Biochemist: The target is DUSAM domain-containing protein from Archangiaceae, and the starting binder is an antibody Fv with a heavy and a light chain, each numbered sequentially.
Target sequence: MDDRQQLAALALRVQQGYALELADDLRALLRRTAPTAALSEAETEEALKNPEGAEALMGMILSRFREAQSRFLHSMYRMTSLRDAGDLEGARQQMRDVLAVELVPQYRRMAEEQLRGLDGPAPES
Starting binder: VH: QVQLVQSGAEVKKPGASVKVSCKASGYTFTDYILHWVRQAPGQRPEWMGWIISEDGITKYSQKFQDRVNLTRDTSASTVFMELINLRFEDTAIYYCIRADDGGPWGQGTLVTVSS VL: EIVLTQSPLSLPVTLGQPASISCRSSQDLTNKNFLNYLNWFQQRPGQSPRRLIYKVSNRSSGVPDRFSGSGSGTDFTLRISRVEAEDIGVYYCMQDMQLILTFGQGTRLEIK

The two are predicted to dock like this:
């Protein structure tokens, strides 16, 4: 189970009424996952000062990944529709629109890969 | 907490149409795409199409494109699947599915086509 | 069109023994999309399909850890480490690459 899956499972248990305990393993998990959601070290350390801050940080990390996933999937469907209709520039623009607002590095890299895939090899001449 | 709740079972005659609803809750409806599949008795599930909830853009399976229409009402957080000119072989359970890597299925809607 | 081929189509097993179901894709399911969306579903008699595994190996909530998924490229496997009576049903692999859904033929798991 990867770090984000562990964090999501923990968040579900807290939602079900389990008290969040801010032990060293949770601190380490949040320190590993927060930068992957484009949160700074300073934001992370401030949140880790108490259990309520840690819970808010956990929610923010998961929310950023949910929003990034939704944005990227949405743009993938639009891009595919435009590409199938022969509108390659419109298809590229869907990924550029993701890159204009997305902070989560994984999803930025995925959008860049889609743009490269649409560009295809240039004609020899 | 994320749920897709479909309308109830329908019995229809050949040549009629059916409209199945799928109401979403527990998430921002316009952020996602919904798929529709059906499963006839003893068969594998079969994809019918998808709709982008935000703007209503659709794609249909080639098999169904002349008979299926997907629409949505964003104010009601609801997607609709209409299938026209029903045939006996359209007897199946119809499901809506949210498009993501763990997204839920609706509970299914049995449509029975009989004379 | 991507075709998923399951093997075996019928799988009689003894309670408490392991079971393994194969799904082969007609096309590489990695490197052609940003994610590998290979899923496994369980359909008990008279019930709707239930998602067991998504993204090749991730168990859905409430799915026992005796179920595991693995594979890459064109070859994928669902394993049940110890079959229980409640595991009777039909198992489907499903993929959503190209943003359409296609299903394997199903594997009927039965207790000997």
């Amino acid at each position: 189970m990867d770090d984000r899956q562990q964090l999501a499972a923990l968040a579900l248990r807290v939602q079900q009424g389990y008290a969040l305990e801010l032990a060293d393993d949770l601190r380490a998990l949040l320190r590993r996952t927060a930068p992957t959601a484009a949160l700074s070290e300073a934001e992370t350390e401030e949140a880790l000062k108490n259990p309520e801050g840690a819970e808010a940080l956990m929610g923010m990390i998961l929310s950023r990944f949910r929003e990034a996933q939704s944005r990227f999937l949405h743009s993938m469907y639009r891009m595919t529709s435009l590409r199938d209709a022969g509108d390659l520039e419109g298809a590229r623009q869907q990924m550029r629109d993701v890159l204009a607002v997305e902070l989560v590095p994984q999803y930025r890299r995925m959008a860049e890969e889609q743009l490269r895939g649409l560009d295809g090899p240039a004609p020899e001449s | 907490q994320v749920q897709l709740v479909q309308s109830g079972a329908e019995v229809k005659k050949p040549g009629a149409s059916v409209k199945v609803s799928c109401k979403a809750s527990g998430y921002t409806f316009t952020d996602y795409i919904l798929h529709w599949v059906r499963q006839a008795p003893g068969q594998r599930p079969e994809w019918m199409g998808w709709i982008i909830s935000e703007d209503g853009i659709t794609k249909y399976s080639q098999k169904f494109q002349d008979r299926v229409n997907l629409t949505r009402d964003t104010s009601a957080s609801t997607v609709f699947m209409e299938l026209i000119n029903l045939r006996f072989e359209d007897t199946a359970i119809y499901y809506c599915i949210r498009a993501d890597d763990g997204g839920p299925w609706g509970q299914g809607t049995l449509v029975t086509v009989s004379s | 069109e991507i075709v998923l081929t399951q093997s075996p189509l019928s799988l009689p097993v003894t309670l408490g023994q392991p079971a393994s179901i194969s799904c082969r894709s007609s096309q590489d399911l990695t490197n052609k999309n940003f994610l590998n969306y290979l899923n496994w579903f369980q359909q008990r008699p008279g019930q709707s399909p239930r998602r067991l595994i998504y993204k090749v190996s991730n168990r859905s909530s409430g799915v026992p850890d005796r179920f595991s998924g693995s594979g890459s490229g064109t070859d994928f496997t669902l394993r049940i480490s110890r079959v229980e009576a409640e595991d009777i049903g039909v198992y489907y692999c499903m993929q959503d690459m190209q943003l359409i859904l296609t299903f394997g033929q199903g594997t009927r798991l039965e207790i000997k």
Structural biologist: Everything here, structures and effects alike, is a structure prediction model's output; nobody has measured binding.

Biochemist: Start with light Gln98→Arg. Gln98 has no lasting contact with the target. Should I expect this substitution to boost binding?
Structural biologist: No, expect a steep decline, by the prediction. The model can't settle this mutant on the target with any confidence, so there are no new contacts to read. The old ones don't explain the drop either. Gln98 stays.

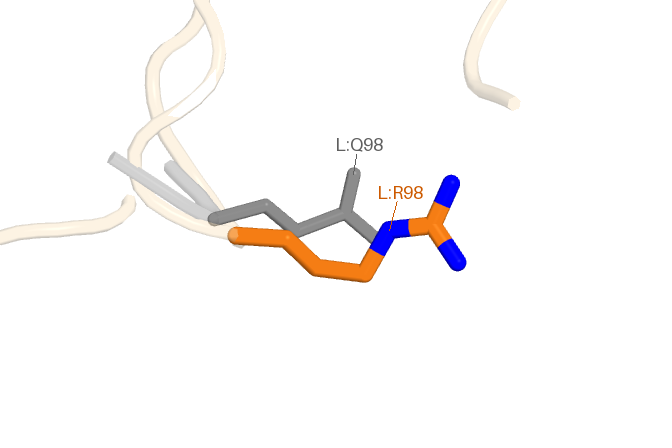
Light Gln98→Arg, with the old side chain in gray and the new one in orange; target residues would be blue, but none is close enough to be drawn. Throughout, dashed lines are the polar contacts of just the one model drawn; the description keeps to bonds found in a majority of the models.

Biochemist: Next, heavy His35→Phe, heavy Ile52→Glu and light Phe34→Tyr together. His35 hydrogen-bonds to and packs against target Tyr77, Ile52 packs against His74, Tyr77 and Arg78, and Phe34 against Phe72, Met76 and Met110. Any binding penalty?
Structural biologist: Yes, a heavy one is predicted, and the running best is unchanged. No reliable placement comes out for the mutant. Perhaps Glu52 puts a charge where a greasy side chain had packed, but three substitutions came together and the blame can't be divided.

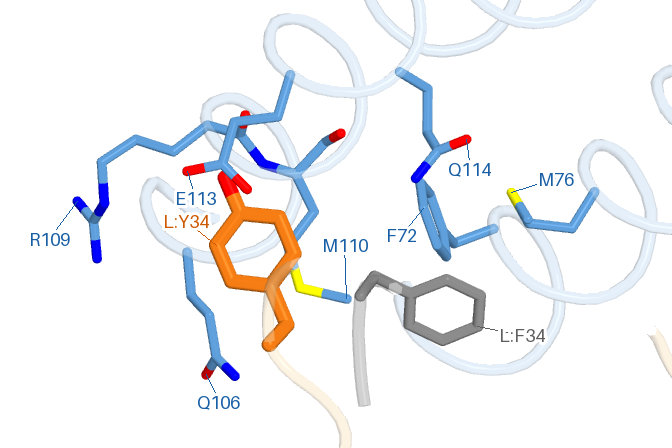
Light Phe34→Tyr laid onto the earlier design's pose, with target Phe72, Met76, Gln106, Arg109, Met110, Glu113 and Gln114.

Biochemist: Now heavy Ile52→Leu, heavy Ile57→His and light Tyr37→Met. Ile52 packs against target His74, Tyr77 and Arg78, Ile57 only grazes Ser81, and Tyr37 has no lasting contact. If we swap these in, does the binder hold onto the target any differently?
Structural biologist: Yes, it is predicted to lose hold badly, so none is kept. The model again finds no trustworthy pose. Leu52 is as greasy as Ile, and the contacts don't show which substitution does the harm.

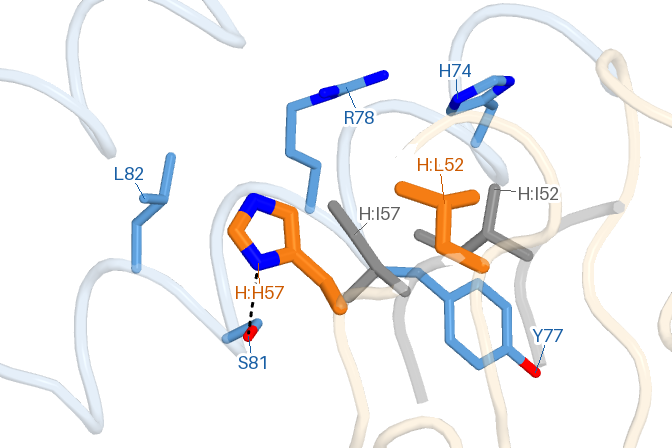
Heavy Ile52→Leu and Ile57→His, with target His74, Tyr77, Arg78, Ser81 and Leu82.

Biochemist: Take heavy Lys59→Arg with light Leu99→Thr. Lys59 forms a salt bridge with target Asp84, and Leu99 packs against Met76 and Tyr77. If the binder carried both, would its binding get stronger?
Structural biologist: Yes, it is predicted to get stronger, and both carry forward. Arg59 keeps the salt bridge to Asp84 and adds a hydrogen bond and packing at Thr80. Thr99 packs against Tyr77 and Thr80 and hydrogen-bonds to Thr80. Light Phe34 gives up Phe72 and Met76 in this pose. The likely reason is extra polar bonding around Thr80, though the two substitutions can't be credited separately.

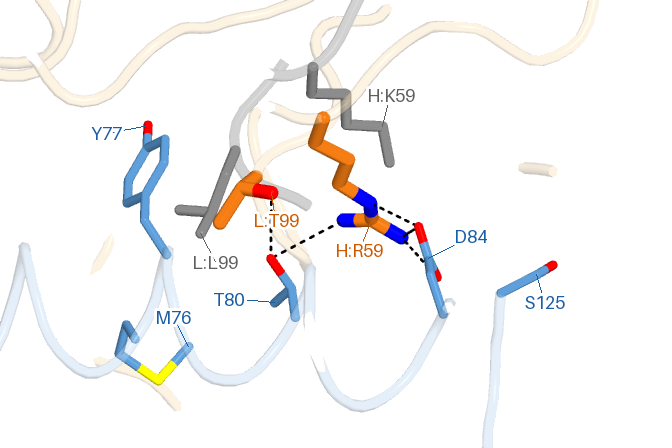
Heavy Lys59→Arg and light Leu99→Thr, with target Met76, Tyr77, Thr80, Asp84 and Ser125.

Biochemist: On that background, heavy Trp50→Glu and light Leu35→Ile. Trp50 packs against target Tyr77; Leu35 merely grazes Leu73. Which better describes this mutant: a stronger binder than the running best, or a weaker one?
Structural biologist: A much weaker one, by the prediction, so Trp50 and Leu35 remain. The pose is too uncertain to read. Glu50 would swap a broad aromatic face for a charge, which may be the trouble, but Ile35 came along too.

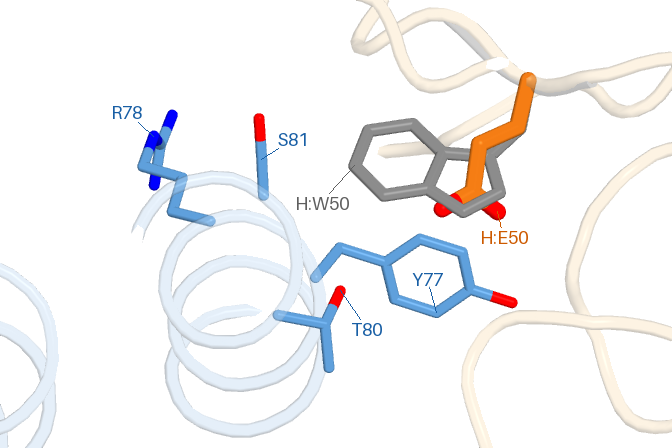
Heavy Trp50→Glu laid onto the earlier design's pose, with target Tyr77, Arg78, Thr80 and Ser81.

Biochemist: Then light Asn33→Thr and light Thr99→Ile. Asn33 packs against target Met76; Thr99 packs against Tyr77 and Thr80 and hydrogen-bonds to Thr80. Should I expect a boost?
Structural biologist: No, expect a sharp decline, the model says, and neither is kept. Ile99 still packs against Tyr77 and Thr80, but its side chain can't hydrogen-bond. Thr33 makes only faint contact with Phe72, Met76 and Met110, and the backbone of light Lys32 drops its hydrogen bond to Gln114. Lost polar bonding probably contributes, with the share of each substitution unknown.

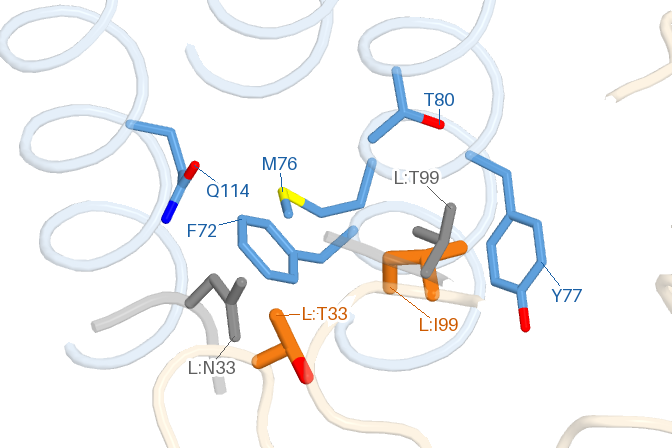
Light Asn33→Thr and Thr99→Ile, with target Phe72, Met76, Tyr77, Thr80 and Gln114.

Biochemist: How about heavy Trp50→Ser with heavy Arg59→Tyr? Trp50 packs against target Tyr77. Arg59 hydrogen-bonds to and packs against Thr80 and forms a salt bridge with Asp84. Any penalty?
Structural biologist: Yes, a large predicted one, and the running best stands. The model offers no dependable pose. Ser50 is far smaller than Trp and Tyr59 has no positive charge for Asp84, so either could plausibly hurt.

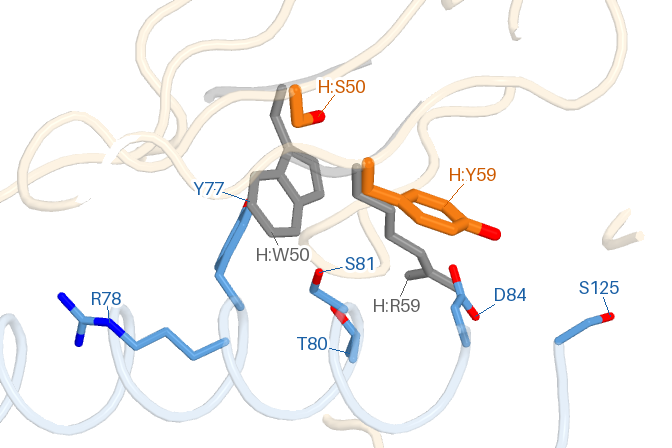
Heavy Trp50→Ser and Arg59→Tyr laid onto the earlier design's pose, with target Tyr77, Arg78, Thr80, Ser81, Asp84 and Ser125.

Biochemist: Now a milder-looking set: heavy Ile57→Val, light Gln98→Met and light Ile100→Leu. Ile57 packs against target Arg78, Gln98 brushes Thr80 and Arg83, and Ile100 has no lasting contact. Does the binder hold on any differently?
Structural biologist: Yes, it is predicted to lose some hold, so all three are dropped. Val57 no longer keeps contact with Arg78, perhaps because it is shorter. Met98 brushes the same residues as Gln98, and Leu100 still touches nothing steadily. Elsewhere, the heavy Thr58 backbone loses its hydrogen bond to Ser81, the light Lys32 backbone loses Gln114, and light Asn33 loses Met76. No single substitution can be blamed.

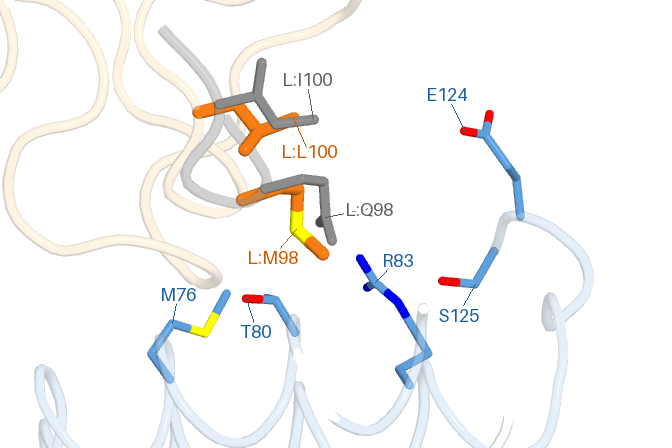
Light Gln98→Met and Ile100→Leu, with target Met76, Thr80, Arg83, Glu124 and Ser125.

Biochemist: Consider heavy Ile52→Thr, heavy Glu54→Thr and light Phe34→Met. In the running best, Ile52 packs against target Tyr77 and Arg78, Glu54 forms a salt bridge with Arg78, and Phe34 packs against Tyr107 and Met110. Would binding get stronger?
Structural biologist: No, it would weaken greatly instead, according to the model, and nothing carries over. The mutant has no pose worth interpreting. Thr54 lacks the negative charge that pairs with Arg78, one possible cause among three changes.

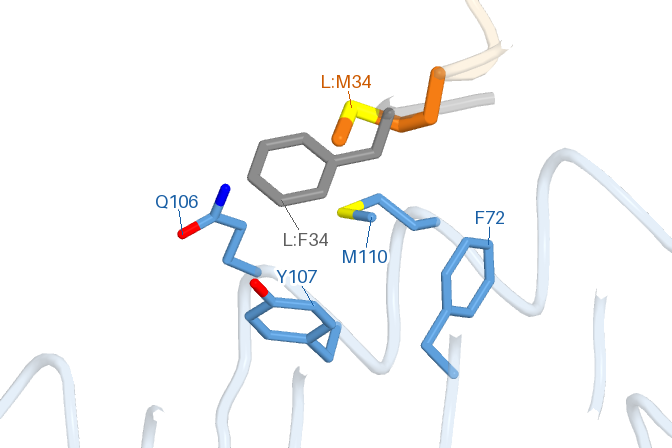
Light Phe34→Met, with target Phe72, Gln106, Tyr107 and Met110.

Biochemist: A single substitution now: heavy Ile33→Val. Ile33 packs against target Leu73, His74 and Tyr77. Stronger than the running best, or weaker?
Structural biologist: A stronger binder, by prediction, and Val33 carries forward. It keeps Leu73 and Tyr77 but releases His74. Around it, the heavy Thr30 backbone gains a hydrogen bond to His74, heavy Asp31 packs against Ser70, and Trp50 reaches Ser81, while the Thr58 backbone loses Ser81. The smaller side chain may let its neighbors settle closer.

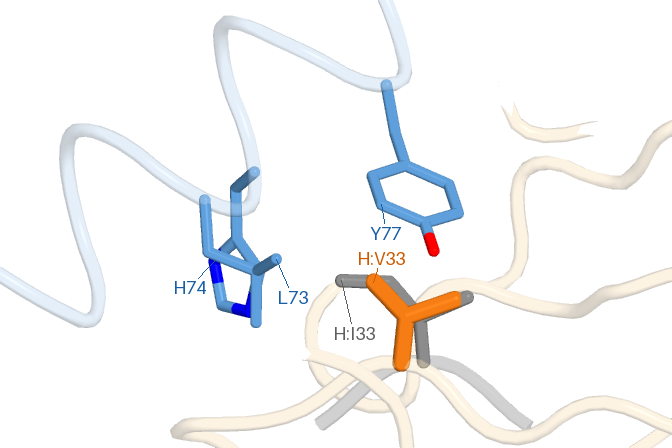
Heavy Ile33→Val, with target Leu73, His74 and Tyr77.

Biochemist: With Val33 in place, try heavy Asp31→Tyr, light Leu35→Phe and light Gln98→Arg. Asp31 hydrogen-bonds to target Ser70 and packs against it, and its backbone bonds to Ser70 and His74. Leu35 grazes Leu73, and Gln98 brushes Thr80 and Arg83. Should I expect a boost?
Structural biologist: Yes, a boost is predicted, and all three carry forward. Tyr31 packs against Arg66 and Ser70 and keeps both backbone hydrogen bonds. Phe35 packs against Met76 and Tyr77, and light Phe34 regains Met76. Arg98, however, sits near Arg83, a like charge that looks unhelpful. The added aromatic surface is the likelier source of the gain, but the three aren't separated.

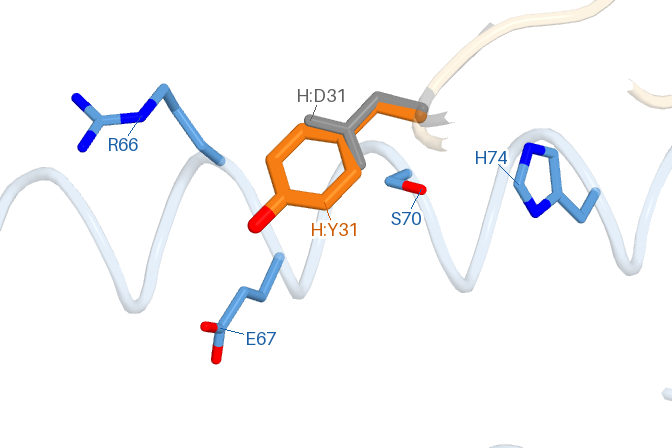
Heavy Asp31→Tyr, with target Arg66, Glu67, Ser70 and His74.

Biochemist: Light Phe34→Tyr returns, this time alone. Phe34 packs against target Phe72, Met76 and Met110. Any penalty?
Structural biologist: None predicted, and no bonus either, so the running best keeps Phe34. Tyr34 packs against the same three residues. Its extra hydroxyl appears to find no partner on the target, which fits the even result.

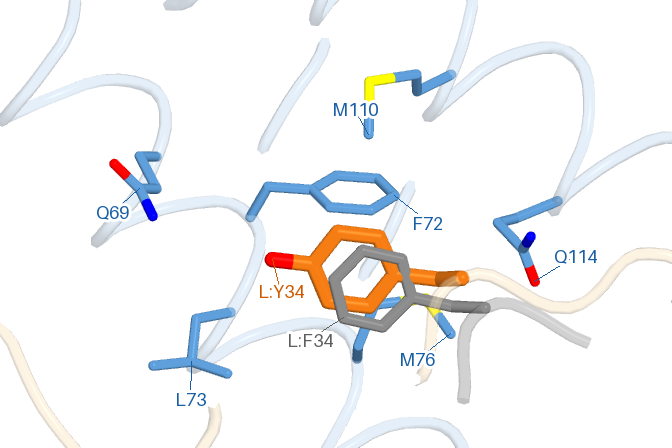
Light Phe34→Tyr, with target Gln69, Phe72, Leu73, Met76, Met110 and Gln114.

Biochemist: What about heavy Tyr31→Asp with heavy Trp50→His? Tyr31 packs against target Arg66 and Ser70, with backbone hydrogen bonds to Ser70 and His74; Trp50 packs against Tyr77 and Ser81. Does the hold change?
Structural biologist: Yes, the model expects a weaker hold, and both are rejected. Asp31 gains a salt bridge with Arg66 and a hydrogen bond to Ser70, yet that doesn't rescue the mutant. His50 keeps Tyr77 but loses Ser81, and light Phe34 loses Phe72 and Met76. Less aromatic surface may be the cost, from one substitution or both.

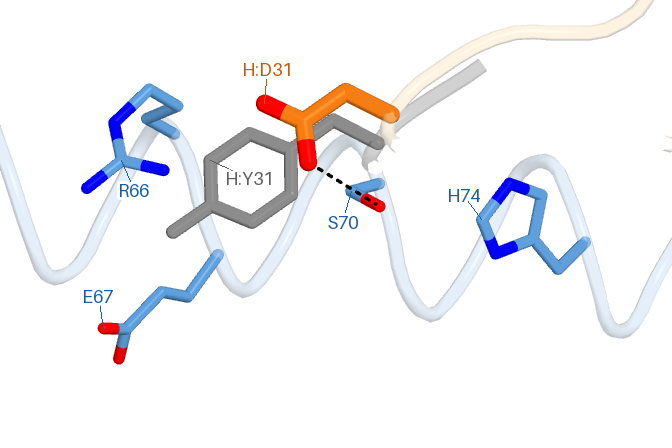
Heavy Tyr31→Asp, with target Arg66, Glu67, Ser70 and His74.

Biochemist: Next, heavy Asp55→Gln and light Thr99→Ile. Asp55 forms a salt bridge with target Arg78, and Thr99 packs against Tyr77 and Thr80. Would binding get stronger?
Structural biologist: No, it is predicted to weaken severely, so neither is adopted. Gln55 still hydrogen-bonds to Arg78 but carries no charge, and Ile99 packs against the same residues as Thr99. Losing the charge pair is a reasonable suspect, not a proven one.

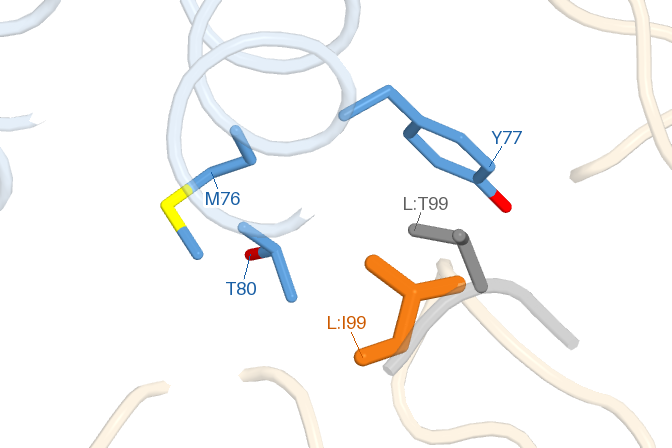
Light Thr99→Ile, with target Met76, Tyr77 and Thr80.

Biochemist: And heavy Tyr32→Gln with heavy Arg59→Thr? Tyr32 lightly touches target Leu73 and His74; Arg59 packs against Ser81 and Asp84 and forms a salt bridge with Asp84. Stronger or weaker?
Structural biologist: Far weaker, by the prediction, and the running best holds. The Gln32 backbone hydrogen-bonds to His74, but Thr59 only skims Ser81 and has no charge to offer Asp84. That loss probably matters, though Gln32 may share the blame.

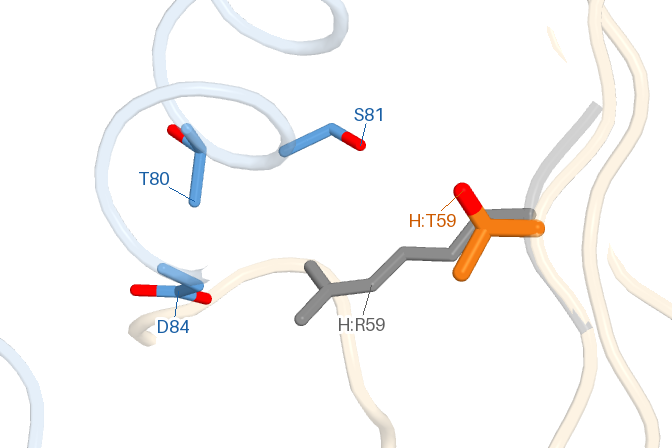
Heavy Arg59→Thr, with target Thr80, Ser81 and Asp84.

Biochemist: Light Phe35→Tyr, on its own. Phe35 packs against target Met76 and Tyr77. Should I expect a boost?
Structural biologist: No, expect no real change, the model says, and Phe35 stays. Tyr35 has no lasting target contact, so the contacts alone would suggest a loss; they don't explain the tie.

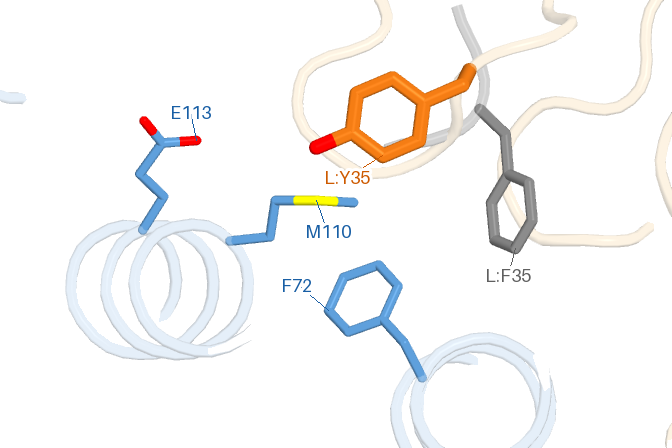
Light Phe35→Tyr, with the old binder laid onto the new pose and target Phe72, Met110 and Glu113.

Biochemist: So which design finishes as the overall best?
Structural biologist: The one carrying heavy Asp31→Tyr, Ile33→Val and Lys59→Arg, with light Leu35→Phe, Gln98→Arg and Leu99→Thr. It is predicted to bind far better than the start.
Final binder: VH: QVQLVQSGAEVKKPGASVKVSCKASGYTFTYYVLHWVRQAPGQRPEWMGWIISEDGITRYSQKFQDRVNLTRDTSASTVFMELINLRFEDTAIYYCIRADDGGPWGQGTLVTVSS VL: EIVLTQSPLSLPVTLGQPASISCRSSQDLTNKNFFNYLNWFQQRPGQSPRRLIYKVSNRSSGVPDRFSGSGSGTDFTLRISRVEAEDIGVYYCMQDMRTILTFGQGTRLEIK

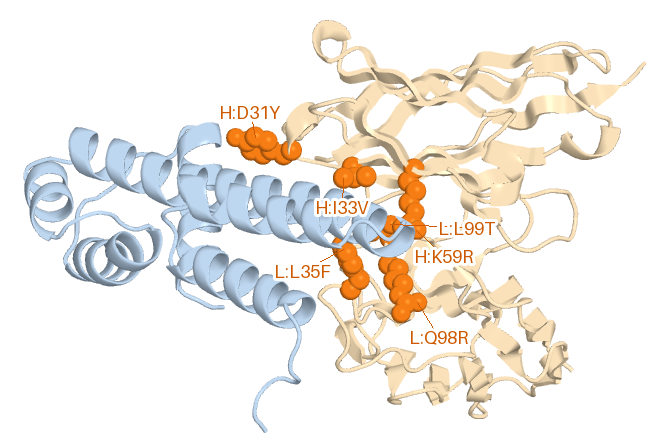
The whole final complex, target pale blue and binder pale orange, with the side chains that differ from the start as orange spheres.

Biochemist: What does this target want from a binder?
Structural biologist: The predictions favor a greasy, aromatic center with charges matched around it. On the heavy chain, keep Trp50 against target Tyr77; Glu, Ser and His all fared worse there, though always in company. Keep Ile52 as well, since Glu, Leu and Thr each came with sharp declines in mixed sets. Val33 is the clearest lesson, a gain from one substitution alone. Tyr31 looks useful beside Arg66 and Ser70, but was never tested alone.

Biochemist: And the charges and the light chain?
Structural biologist: Give Asp84 a positive partner at heavy 59, preferably Arg; Tyr and Thr coincided with large losses. Keep acids at heavy 54 and 55, near His74 and Arg78. On the light chain, an aromatic suits position 34, where Phe and Tyr tie, and the same pair ties at 35. Thr at 99 is favored over Ile, which appeared in two poor mutants. Treat light Arg98 warily: alone it sank the starting design, yet it later joined a winning set, close to target Arg83. Above all, avoid stripping out the aromatic packing or the charges facing Arg78 and Asp84.